Interviewer: The target is an AMP-binding protein from Pseudomonas aeruginosa.

Target sequence: MKLLHECLVRSAREYPGNIAVVDQAGSCSYAELDARAEAYAGLLVALGVGRGERILLWAEKSVELPALMQGALRQGVVYVPVDPLGPVSRLEKILADSGASLVFSTASRLADLDALERRPRIVVLDDPACPLHWSHVELPASASAPEEIGEHDLAYILYTSGSTGTPKGVALSPPQCPGLRGVGQ

Starting binder: SFRLVPLNDAASMFFALHTFSVIEQLGFSEELEEFLEEVLEKIESPEGKKIEEEDKEELKEYIEEIKSR

This is the structural model for those sequences.
Amino acid sequence: MKLLHECLVRSAREYPGNIAVVDQAGSCSYAELDARAEAYAGLLVALGVGRGERILLWAEKSVELPALMQGALRQGVVYVPVDPLGPVSRLEKILADSGASLVFSTASRLADLDALERRPRIVVLDDPACPLHWSHVELPASASAPEEIGEHDLAYILYTSGSTGTPKGVALSPPQCPGLRGVGQ
Amino acid sequence: SFRLVPLNDAASMFFALHTFSVIEQLGFSEELEEFLEEVLEKIESPEGKKIEEEDKEELKEYIEEIKSR
């Protein structure tokens, strides 16, 4: 099966030293991004987040988001991006509607998340000094990929910014990677 | 600032198109539109000639899908 996560794996193999992402902390090569994606895949296993489960992404743009999205794709975990500039009350509605088991966020957002009536499990992406930062989780020696993830599995859910206050999610399957159609592992 | 840097191959372009569109999907933005045009330029550039025509067609179709959101 040729899925979106296979595109990054291929690019990292063929162009390992080329820059893939630039953020405020610097630049990240394709090989480094792939390795970080694999670390996030292992993190999801270590946290017990299984195939078909949802995770919320509530953080500013950085290298962590592409890496985490790719790690989720590798494990069949469904990611749900949430506007990092939006109010926590909208995140709460999306959390309830999606049934997500985990929120990936930032240290600055912890006070808002801790105040929720149904406080989710929280992982912090941006501050290694934070006790909830993902670097404090012991990763497995290897992360087994689930059985073949196919085009009929959900990959992500997009919630519209709608003015009505009731979020509506659109569930989407993994897109196919061009040029890899019909090629196995 | 945050940037994805596609290379001159279909796989890196498809990865970057999907990833950036999802990160920016919370509202169609000038940054997303500029990125889509950047990728179209790479596809049509001399460096993009090595991309298979079928892959170019798939990339262009995906760009149109993103624009329709």

Every structure and outcome here is a prediction, with no binding measurements behind it.

What do the binder mutations L4M, F14A and Q25R do?

Designer: The design ranks about the same, so the start remains the incumbent. F14 lies against target L4, C7 and P175 through P178, while alanine keeps only P178. M4 still touches target V21, and R25 trades target L158 for a position near the like-charged R90. New contacts elsewhere may offset the losses.

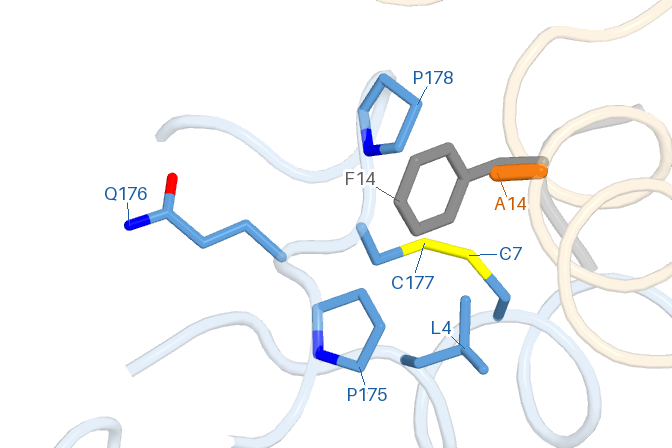
F14A beside target L4, C7 and P175 through P178, with the old side chain gray, the new orange and the target blue. The close-ups each come from a single predicted structure, whose polar contacts are dashed; a bond that most other predictions lack is treated as absent in the text.

Interviewer: And H18Y, V22M and R69M?

Designer: Predicted affinity holds steady, and none is kept. Tyrosine preserves the helical H18's hydrogen bond to target Y79 and also reaches L73. M22 exchanges target P81 for L158, while position 69 stays peripheral.

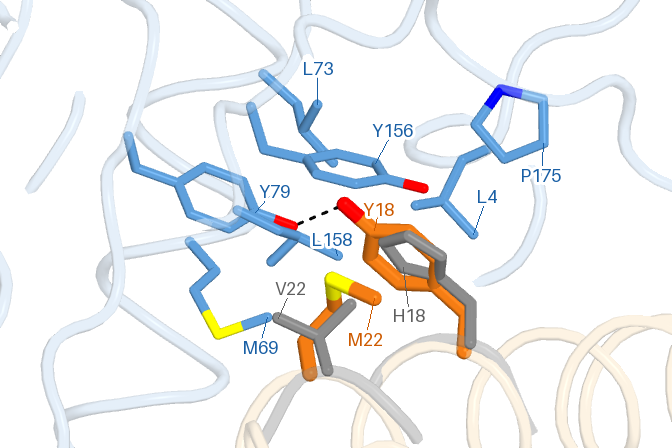
H18Y and V22M with target M69, L73, Y79 and Y156.

Interviewer: What about V5K, in the binder's strand?

Designer: The ranking is unchanged, so valine stays. Both residues hydrogen-bond to target A20 and Y30 through their backbone, which probably explains the tolerance.

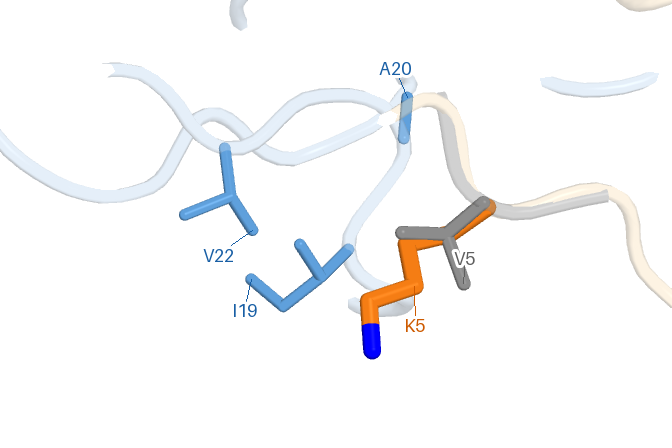
V5K with target I19, A20 and V22.

Interviewer: How do R3H, H18L and R69V fare?

Designer: They are predicted to bind worse and are dropped. Leucine still touches target L4 and Y156 but cannot hydrogen-bond to Y79, a plausible cause. H3 keeps the backbone pairing with target V22, and R69 had little contact to lose.

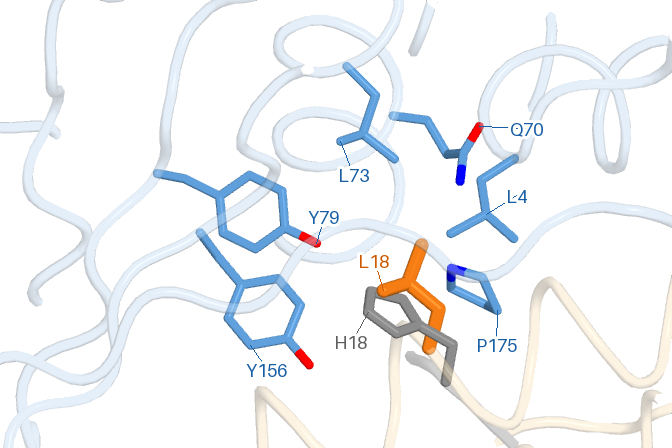
H18L with target L4, Y79, Y156 and P175.

Interviewer: And S1T, S12L and E24Q?

Designer: Predicted affinity decreases, so the incumbent stands. L12 gains target Y15 but loses the hydrogen bond to S11, and neutral Q24 gives up the salt bridge to target K61. Either could matter, while position 1 only grazes the target.

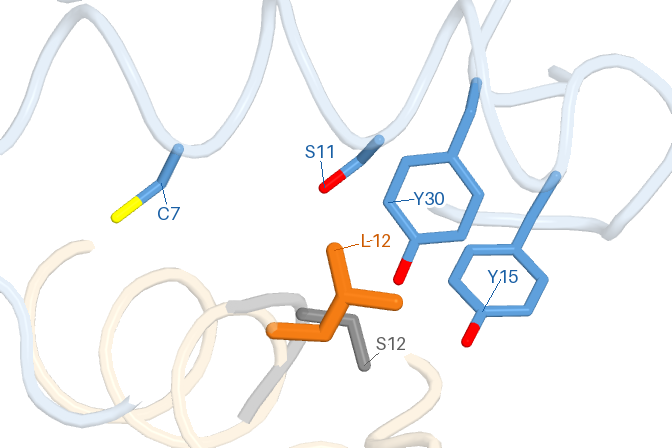
S12L with target S11, Y15 and Y30.

Interviewer: What happens with L7Q?

Designer: It is predicted to boost binding and becomes the incumbent. In the loop after the strand, glutamine keeps leucine's contacts with target Y15, N18 and Y30 and adds a hydrogen bond to N18. An amide seems well suited to these polar neighbours.

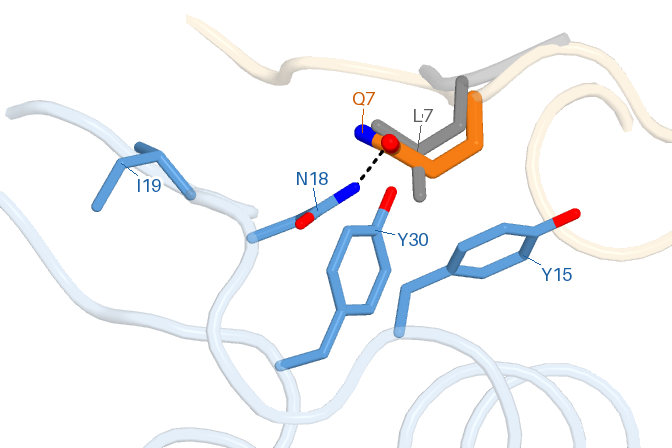
L7Q with target Y15, N18 and Y30.

Interviewer: Next, P6W, H18M and E24W?

Designer: That design ranks far worse and is discarded. M18 loses the bond to target Y79 and the contact with Y156. W24 rests against target K61 without pairing with its charge, and W6 scarcely reaches the target. The lost polar interactions are plausible causes, though neither is isolated.

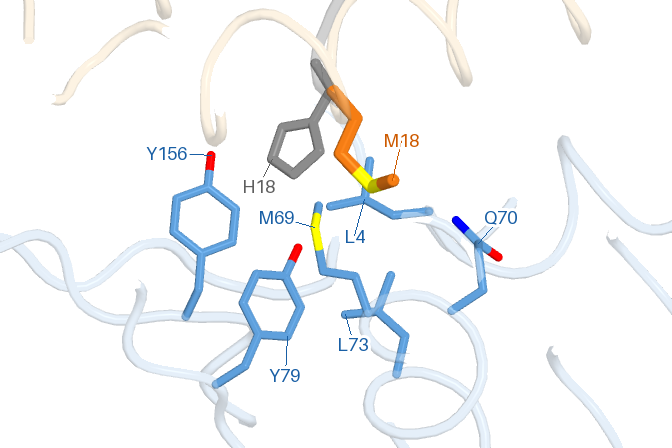
H18M with target L4, L73, Y79 and Y156.

Interviewer: What of Q7D, T19Q and E24R?

Designer: These are predicted to diminish binding and are not kept. The shorter D7 still hydrogen-bonds to target N18 but packs only against Y15. R24 loses the salt bridge, as expected of a positive residue facing target K61. Q19 adds target M69, while binder I23 slips off L65 and P66.

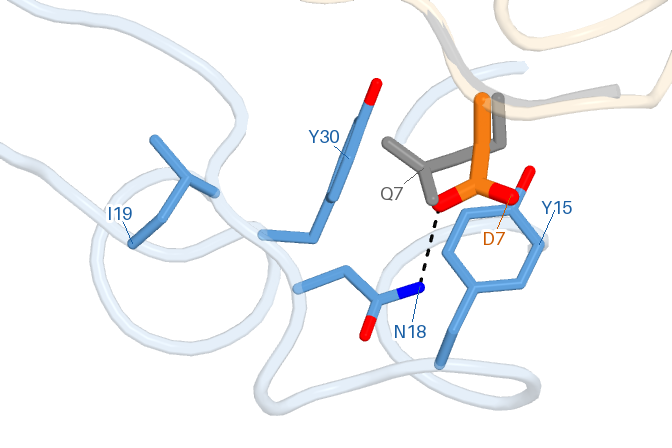
Q7D with target Y15, N18 and Y30.

Interviewer: And D9S, A11P and F14M?

Designer: Predicted affinity increases, and all three enter the incumbent. Serine removes a negative charge near target E14. Early in the first helix, where proline is easily accommodated, P11 extends alanine's contact with target C7 to R10, C177, G179 and L180. M14 retains target C7, P175 and P178.

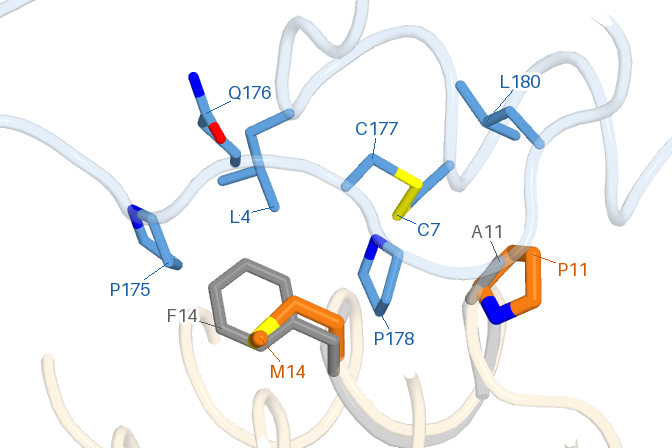
F14M and A11P with target C7, P175, P178 and L180.

Interviewer: What follows from V5I, P11A and R69E?

Designer: The design ranks worse, so the incumbent stays. A11 falls back to target C7 alone, which suggests that proline's wider packing helps. However, E69 also loses a hydrogen bond that arginine now makes to target Y156, and I5 loses packing on A20.

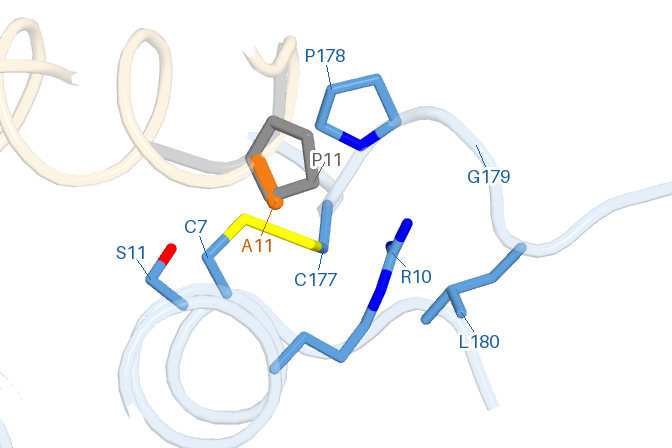
P11A with target C7, R10, C177, G179 and L180.

Interviewer: How about E24D, Q25G and L26A?

Designer: This trio is predicted to bind better and is carried forward. D24 keeps the salt bridge to target K61 and also packs against it. G25 gives up a marginal contact with target L158, and A26 keeps D83 but leaves V82. The contacts do not clearly explain the gain.

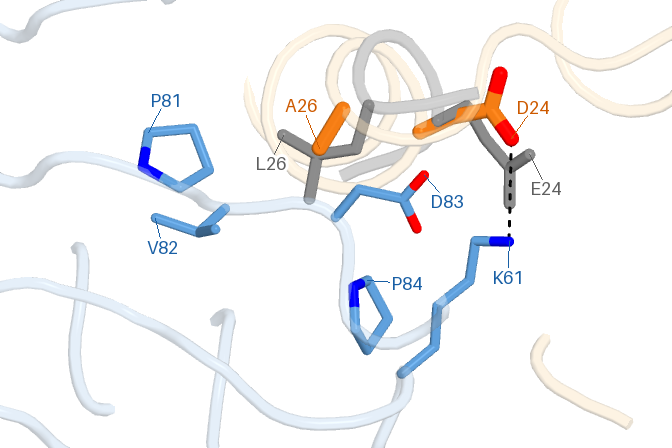
L26A and E24D with target K61, V82 and D83.

Interviewer: And I23L alone?

Designer: Predicted binding is essentially unchanged, so isoleucine stays. Both isomers cover target K61, L65, P66 and M69, a largely hydrophobic patch that appears to accept either shape.

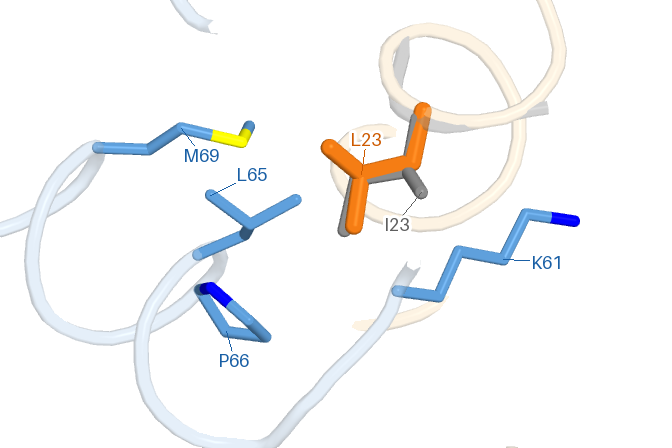
I23L with target K61, L65, P66 and M69.

Interviewer: What about L4M, I23L and D24E together?

Designer: They rank level with the incumbent, which stands. M4 holds target V21, L23 covers the same patch, and E24 still pairs with target K61. Aspartate may therefore not be what drove the earlier gain.

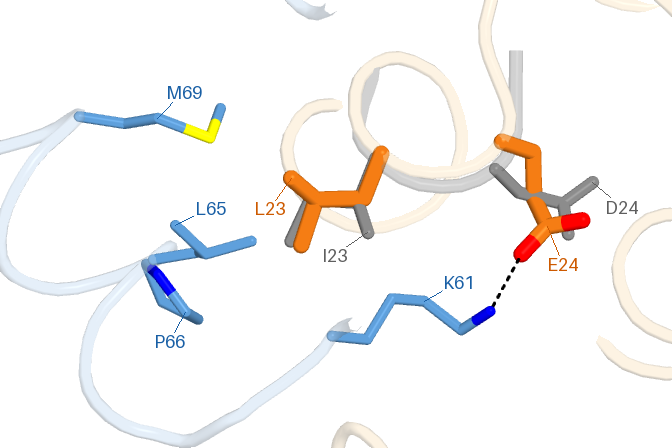
I23L and D24E with target K61, L65, P66 and M69.

Interviewer: And R3E with L4M and I23L?

Designer: Predicted affinity barely moves, and none is adopted. Despite the charge reversal, E3 keeps its backbone bond to target V22, losing only the packing there. M4 and L23 preserve their contacts.

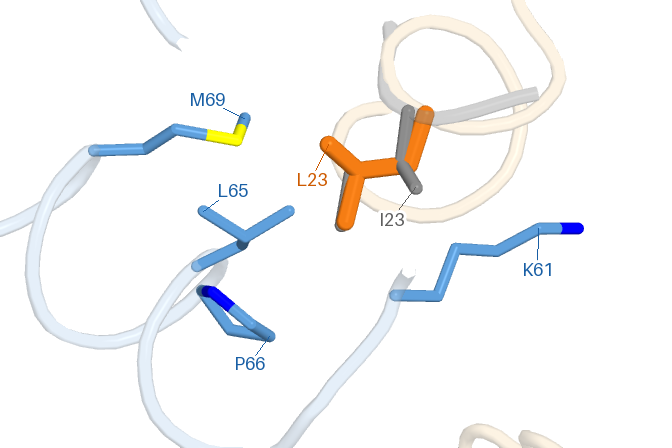
I23L with target K61, L65, P66 and M69.

Interviewer: What does T19S do?

Designer: It ranks far worse and is rejected. Threonine sits against target P66, and serine lacks its methyl group. The variant has no reliably predicted placement, so its contacts cannot explain the drop.

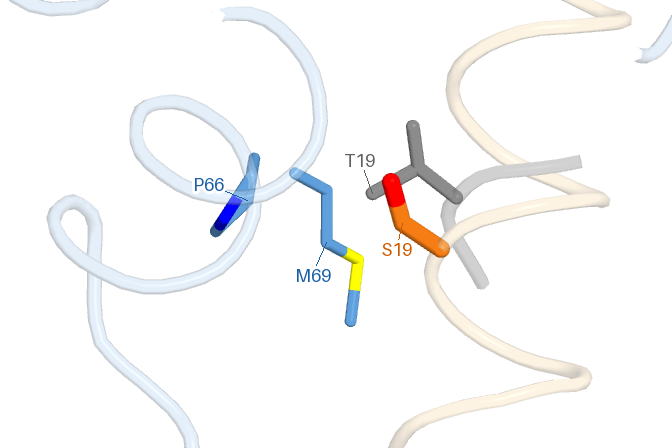
T19S with target P66 and M69.

Interviewer: And L4T, S12G and F15Q?

Designer: Predicted affinity decreases sharply, so they are dropped. F15 nestles against target L8, L33 and Q70, whereas glutamine keeps only L8, bonding to its backbone. T4 leaves target V21, and G12 loses its hold on S11 and Y30. Lost hydrophobic packing is a likely cause, though no mutation is isolated.

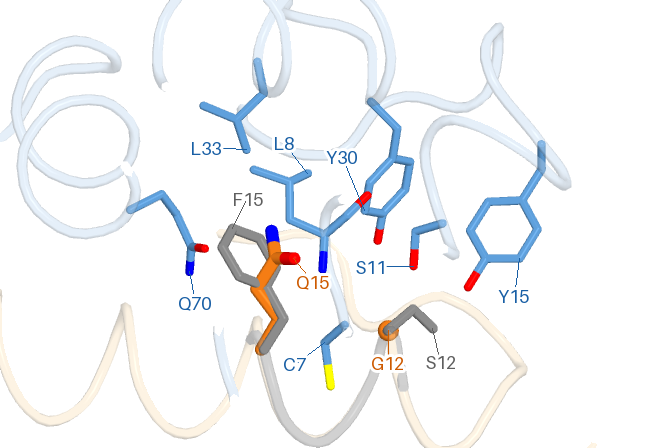
F15Q and S12G with target L8, S11, Y30, L33 and Q70.

Interviewer: How does A26K fare?

Designer: It ranks about the same, and alanine remains. Lysine merely brushes target D83 and L85, forming no salt bridge with the nearby acid.

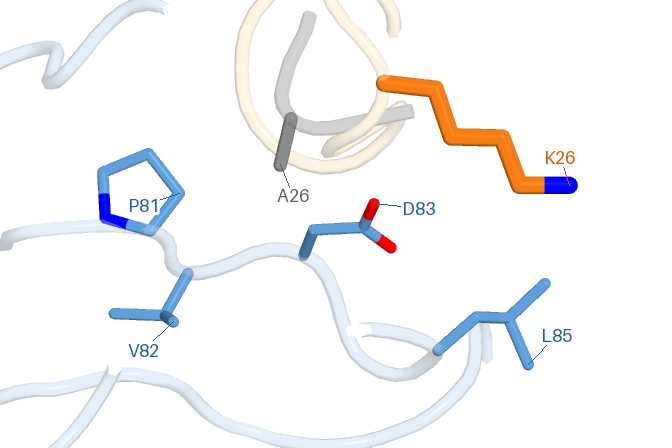
A26K with target D83 and L85.

Interviewer: And T19S with I23L and D24E?

Designer: The ranking matches the incumbent's, and nothing is kept. S19 hardly touches target P66 and M69, while L23 holds its patch and E24 pairs with K61. The contacts do not explain why serine is tolerated here, so its earlier effect may depend on context or reflect an uncertain prediction.

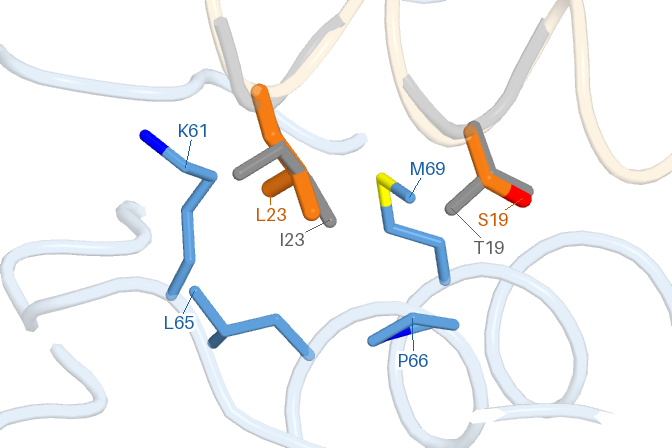
I23L and T19S with target K61, L65, P66 and M69.

Interviewer: Which design is best overall?

Designer: The one carrying L7Q, D9S, A11P, F14M, E24D, Q25G and L26A. It ranks far better than the start, with a confidently predicted interface.

Final binder: SFRLVPQNSAPSMMFALHTFSVIDGAGFSEELEEFLEEVLEKIESPEGKKIEEEDKEELKEYIEEIKSR

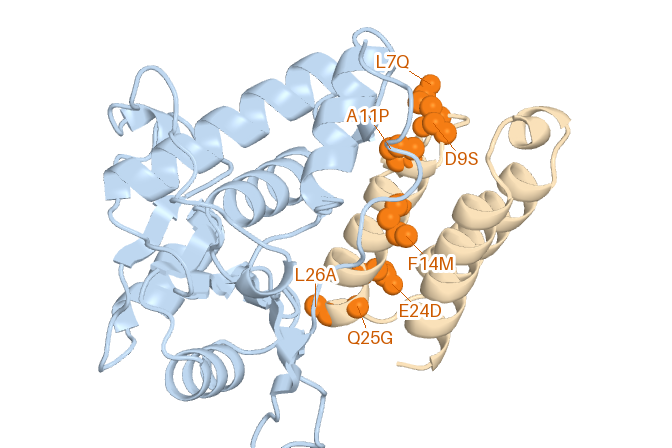
The final complex, target pale blue and binder pale orange, with side chains that differ from the start as orange spheres.

Interviewer: What does this target want from a binder?

Designer: The predictions favor a short strand pairing with target A20 and V22, tolerant of side-chain changes at binder positions 3 and 5, with leucine or methionine at 4. The clearest single gain is glutamine at 7, bonding to target N18.

Along the binder's helix, they favor proline at 11 near target C7, phenylalanine at 15 against L8 and L33, and histidine or tyrosine at 18 to bond with Y79. Position 23 takes isoleucine or leucine, and 24 an acid facing target K61. Much of this rests on grouped mutations.

Threonine at 19 and serine at 12 are the safer choices. The predictions argue against nonpolar replacements at 18, losing the negative charge at 24, and polar replacements at 4 and 15 together.